# Side-chain requirements of a minibinder against a NeuD-family O-acyltransferase

The target was a Bacillota sugar O-acyltransferase of the sialic acid O-acetyltransferase NeuD family, possibly represented by a single domain. Its binding site consisted mostly of loops, with nonpolar side chains set among polar and charged ones.

Target sequence: MIDIIVIGAGGHASVIIDCIELMIKQGENIQIKGILDDRKDKSEFMGYKVLDKIGNIYLYNDENTKFVIAIGDNKLRMNIANKFKNINYYTIIHPSSIIGKNVHIGYGSMVMANAVINSNTIIGNHVIINSGAIIEHDNIINDFVHISPSATLCGGVKIGYMTHVGASATIIPSIKIGSESIVGAGSVVTKNIKSRTVNVGVPSKPIKDIL

Starting 74-residue minibinder: SDDDDDDDFDDRLAYQESQREFYKAAIERLAERDGGDFEELIRVFEQFLKETGDYDEAFDRFLDWYRKQQRKRQ

The binder initially met the target through its first and third helices. Each candidate was made by mutating the best design so far. All structures and binding changes were computed, not measured.

## 1. F22K and Y23T

Taken as a whole, the F22K/Y23T variant was predicted to bind far less tightly than the starting design. Binder Phe22 had packed against target Ile122, Gly124 and Ile140 through Asp143, while binder Tyr23 hydrogen-bonded to target Asn142. No reliable complex emerged, plausibly because lysine suited that partly nonpolar patch poorly, although either mutation could have contributed.

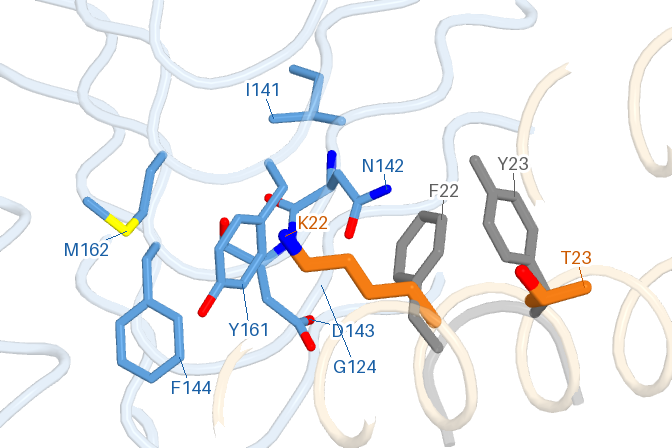
F22K and Y23T near target Gly124, Asn142 and Asp143, with old side chains gray, new ones orange and target residues blue. These views use one predicted model apiece and draw its polar contacts as dashes; the description keeps to bonds found in a majority of the models.

## 2. E17M and D56N

In silico, E17M with D56N greatly lowered affinity. Binder Glu17 had formed a salt bridge with target Lys85, and binder Asp56 had grazed target Asn142 and Ser179. Both mutations removed negative charge, but without a dependable placement the cause remained unclear.

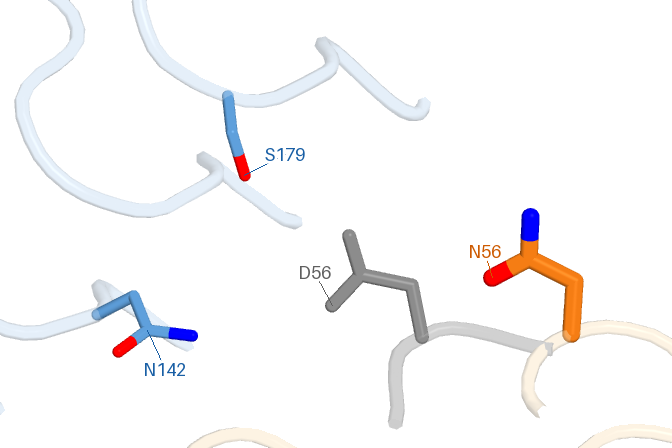
D56N beside target Asn142 and Ser179.

## 3. D11W

Introducing D11W gave looser predicted binding. Binder Asp11 had formed a salt bridge with target Lys75, whereas the bulky, neutral tryptophan found no lasting partner. Losing that charge pair probably contributed.

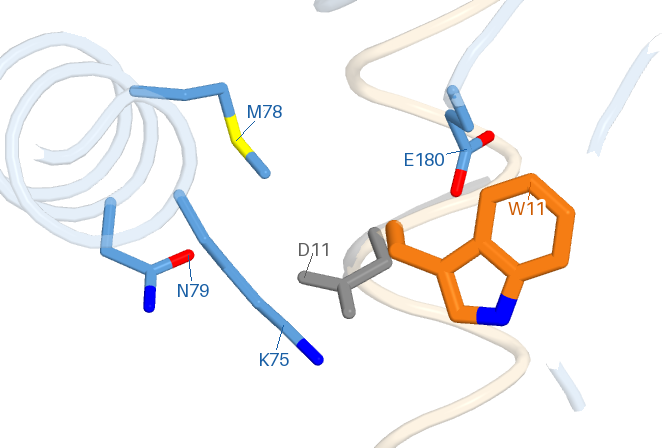
D11W near target Lys75, Met78 and Asn79.

## 4. R33F

The R33F variant was expected to bind about as tightly as the starting design, which was retained. Binder residue 33 exchanged a salt bridge with target Asp138 for packing against target Asn102, apparently an even trade.

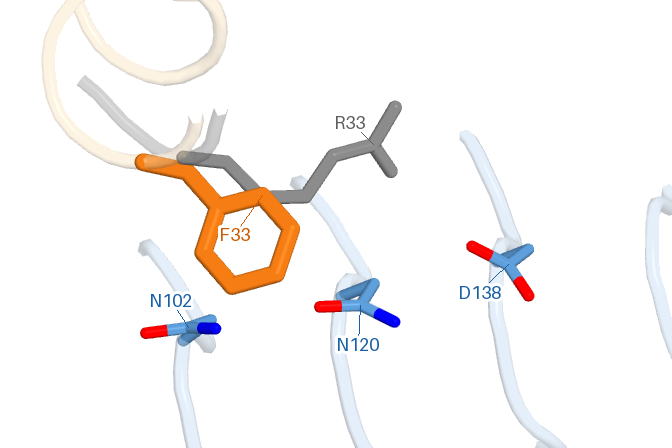
R33F with target Asn102, Asn120 and Asp138.

## 5. D2Y and S18V

Taken together, D2Y and S18V were predicted to weaken binding greatly. Binder Asp2, in a loop, had no stable target contact, but binder Ser18 had hydrogen-bonded to target Asp143. Valine's lack of a hydroxyl might explain why the binder could not be placed with confidence, although S18V was not tested separately.

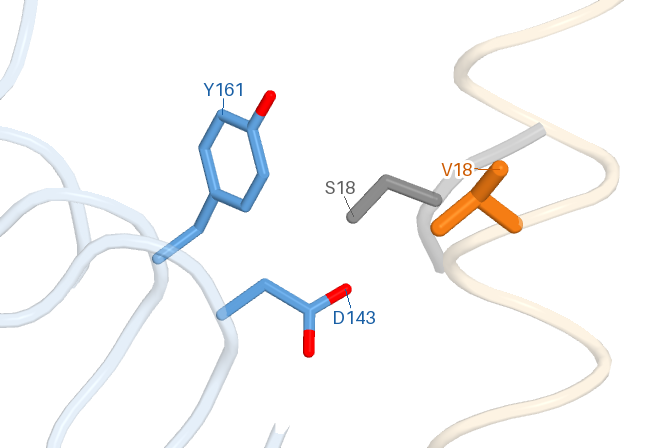
S18V beside target Asp143 and Tyr161.

## 6. D11T and L63K

In silico, D11T with L63K sharply reduced affinity. Binder Thr11 lost the bridge to target Lys75, and the binder shifted. Its Leu63 had lightly touched target Ile140 and Lys158, whereas lysine brushed only Ile140. Positive charge near a target lysine may have compounded the lost bridge.

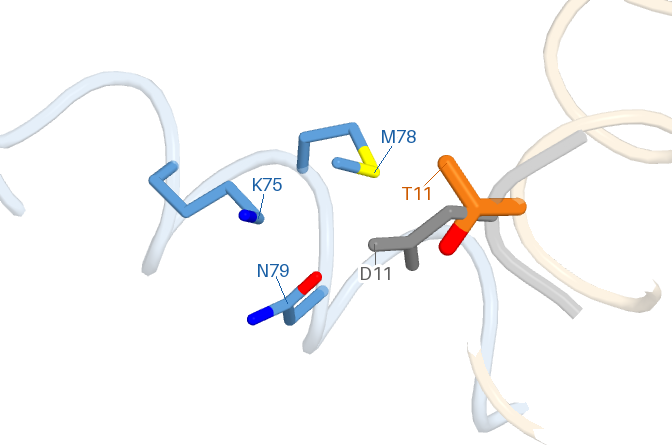
D11T near target Lys75, Met78 and Asn79.

## 7. E17D

Introducing E17D left predicted binding roughly steady, and the starting design was kept. The shorter binder side chain no longer reached target Lys85. That salt bridge therefore appeared dispensable, and its loss alone was unlikely to explain candidate 2.

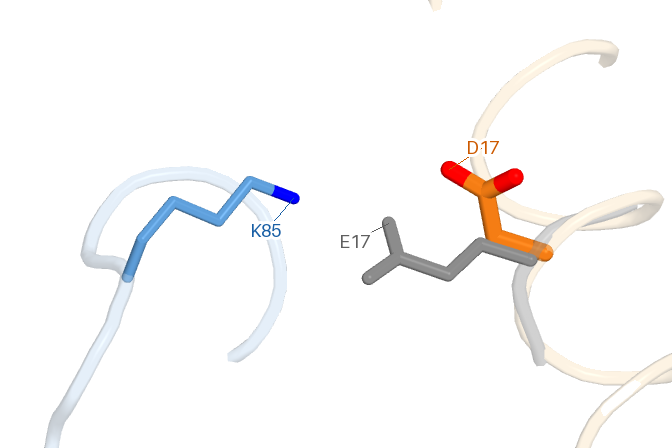
E17D with target Lys85.

## 8. S1H and Q19Y

The S1H/Q19Y variant was expected to bind more weakly than the starting design. Binder residue 1 had no persistent target contact in either form. Binder Gln19 had hydrogen-bonded to target Asn142 and packed against target Tyr161. Tyrosine did neither, and the binder sat differently, suggesting that the ring fitted less well than the slender amide.

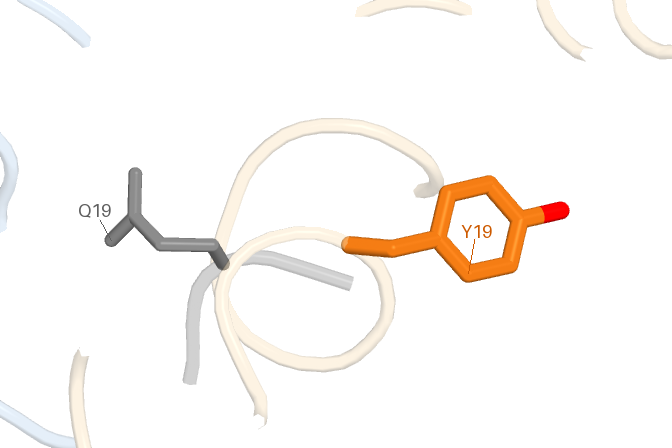
Q19Y, with no target residue close enough to be drawn.

## 9. D11E and G36T

Taken as a whole, the D11E/G36T variant was predicted to bind more tightly, and it became the best design so far. Binder Glu11 preserved the bridge to target Lys75, while binder loop residue 36 still made no steady contact. Binder Phe9 gained packing against target Met78, Asn79 and Asn82. The longer acid may have permitted this, but neither mutation could be credited alone.

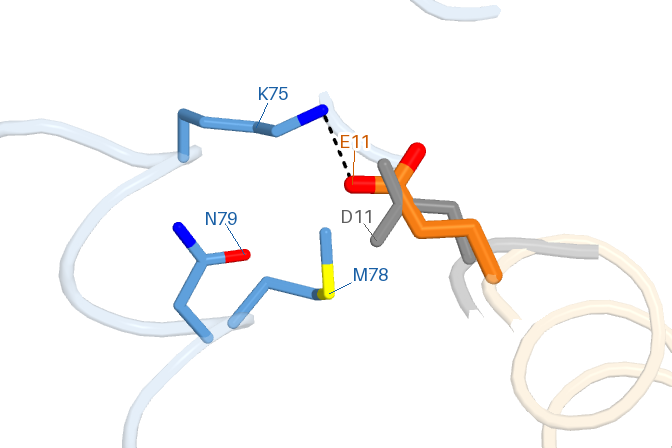
D11E near target Lys75, Met78 and Asn79.

## 10. F22Y

In silico, F22Y lowered affinity far below that of the best design so far. Binder Phe22 had nestled among target Ile122, Gly124, Ile140 and their neighbours, but tyrosine yielded no trustworthy complex. Since only a hydroxyl was added, the patch seemed to lack either room or a bonding partner for it.

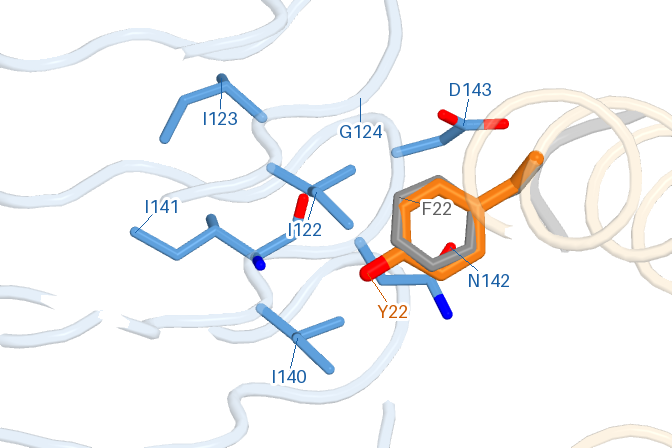
F22Y among target Ile122, Gly124, Ile140 and Asn142.

## 11. F22T and Y23E

Introducing F22T and Y23E gave much looser predicted binding. Binder Thr22 hydrogen-bonded to target Asp143 and packed against target Tyr161, but lost phenylalanine's contacts with the target isoleucines and Gly124. Binder Glu23, like the tyrosine it replaced, only skimmed the surface. The binder shifted, its Tyr15 gaining contacts as its Phe9 lost them. These gains apparently could not replace the aromatic packing.

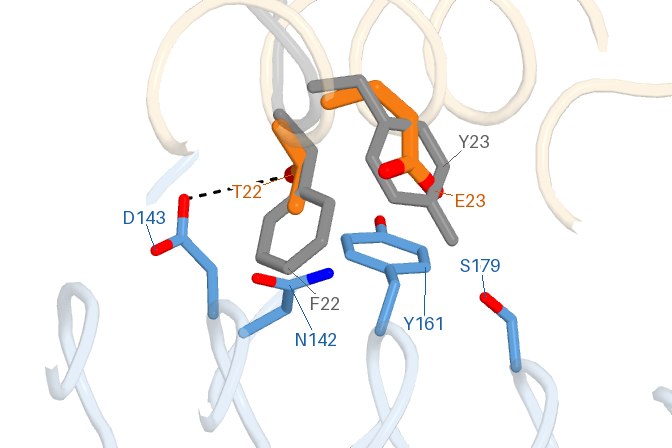
F22T and Y23E near target Asn142, Asp143, Tyr161 and Ser179.

## 12. S18R

The S18R variant was expected to bind more tightly than the best design so far, and the mutation was carried forward with D11E and G36T. Binder Arg18 gave up serine's hydrogen bond to target Asp143, instead bonding to target Asn82 and packing against target Phe144. Its long stem and polar tip plausibly suited both partners. Elsewhere, binder Arg29, Arg33 and Asp56 gained contacts with target Ile122, Asn120 and Ser179, respectively, although binder Phe9 lost its packing.

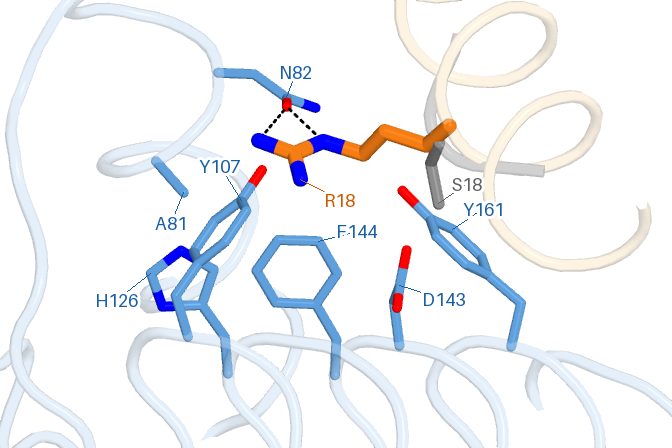
S18R among target Asn82, Asp143 and Phe144.

## 13. A14L and L63A

Taken together, A14L and L63A were predicted to weaken binding. Binder residue 14 packed against target Asn82 in both forms. Binder Leu63 by now rested on target Ile140 and Lys176, and alanine lost those contacts, a likely though unisolated cause. Binder Tyr23 also switched its hydrogen bond from target Asn142 to Lys158.

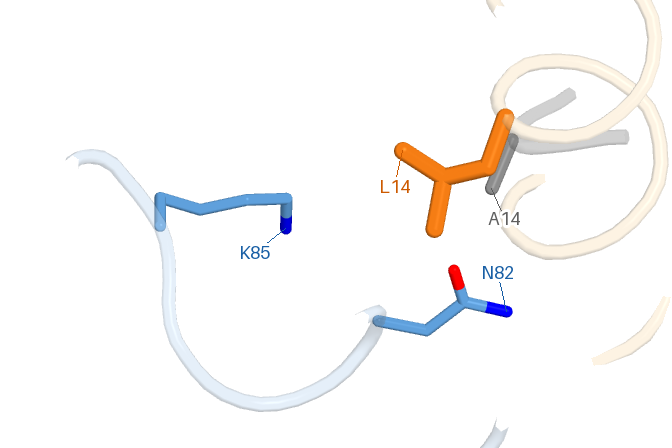
A14L beside target Asn82 and Lys85.

## 14. R18F and L63Q

In silico, R18F with L63Q greatly lowered affinity. The binder adopted another arrangement, in which its residue 18 left target Asn82 and Phe144 for Gly160 and Gly178. Binder Gln63 lost leucine's packing and merely grazed target Ile122. Removing both a hydrogen-bond donor and a nonpolar contact may have undermined the earlier arrangement.

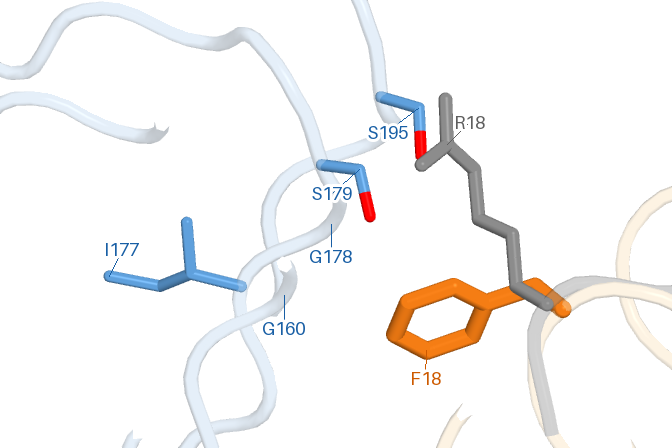
R18F near target Gly160 and Gly178.

## 15. F38L

Introducing F38L left predicted binding about level, and it was not retained. Neither side chain, on the binder's second helix, engaged the target. A new hydrogen bond from binder Arg67 to the backbone of target Asp138 brought no evident benefit.

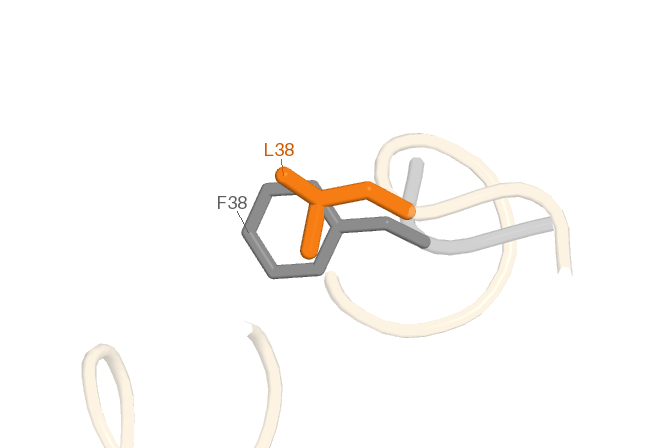
F38L, with no target residue near enough to be drawn.

## 16. Y23W

The Y23W variant was expected to bind more weakly than the best design so far. Binder Trp23 packed against target Ile140 but lost tyrosine's hydrogen bond to target Asn142. Binder Gln19, Arg29 and Arg33 also lost contacts, suggesting that the larger ring disturbed the first helix's fit, despite a new bond from Arg29 to the target backbone.

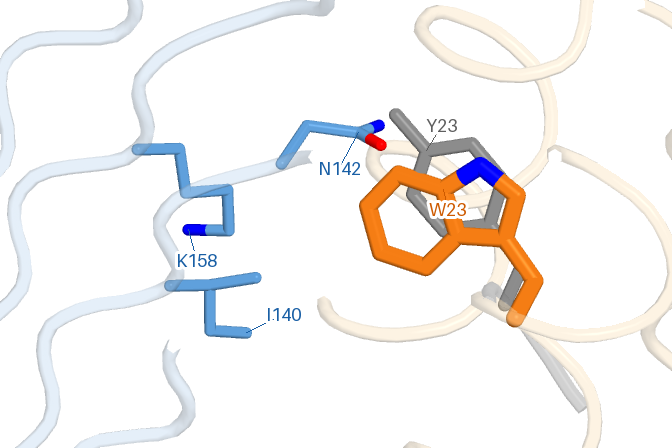
Y23W near target Ile140, Asn142 and Lys158.

## 17. D6S and R29K

Taken as a whole, the D6S/R29K variant was predicted to bind about as tightly as the best design so far, and it was not adopted. Binder residue 6 had no lasting target contact in either form. Binder Lys29 kept arginine's packing against target His104 and Ile122 without the hydrogen bond to His104, which thus seemed dispensable.

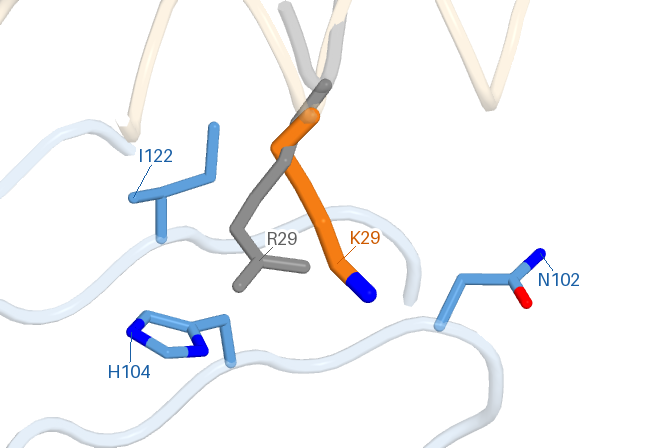
R29K beside target Asn102, His104 and Ile122.

## What the target wants from a binder

The best design overall was candidate 12, carrying D11E, S18R and G36T. Its interface was modelled with confidence, and its predicted binding was far better than that of the starting design.

Final sequence: SDDDDDDDFDERLAYQERQREFYKAAIERLAERDGTDFEELIRVFEQFLKETGDYDEAFDRFLDWYRKQQRKRQ

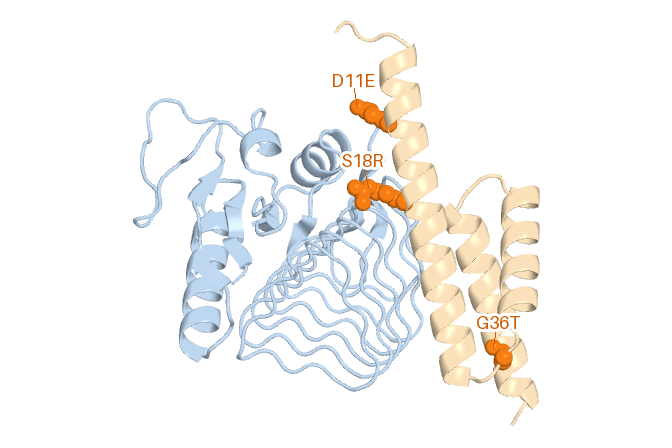
The final complex, with the target pale blue, the binder pale orange and the mutated side chains as orange spheres.

On the binder's first helix, the predictions most clearly favored phenylalanine at position 22, against target Gly124 and Ile140 through Asn142. They also favored arginine at 18, reaching target Asn82 and Phe144, and hydrogen bonds from binder Gln19 and Tyr23 to target Asn142. An acid was preferred at binder position 11, although its bridge to target Lys75 was absent from the final interface.

On the third helix, the favored model placed nonpolar binder Phe59 and Leu63 against target Ile140, and paired binder Asp56, Asp60 and Asp64 with target Lys158 or Lys176. This evidence was less direct, resting on contacts and combined mutations.

Binder positions 17, 29, 33 and 38 each tolerated a substitution. The predictions argued against even an added hydroxyl at 22, against tryptophan at 11 or 23 and, more tentatively, against hydrophobic residues at 18 and small or polar ones at 63.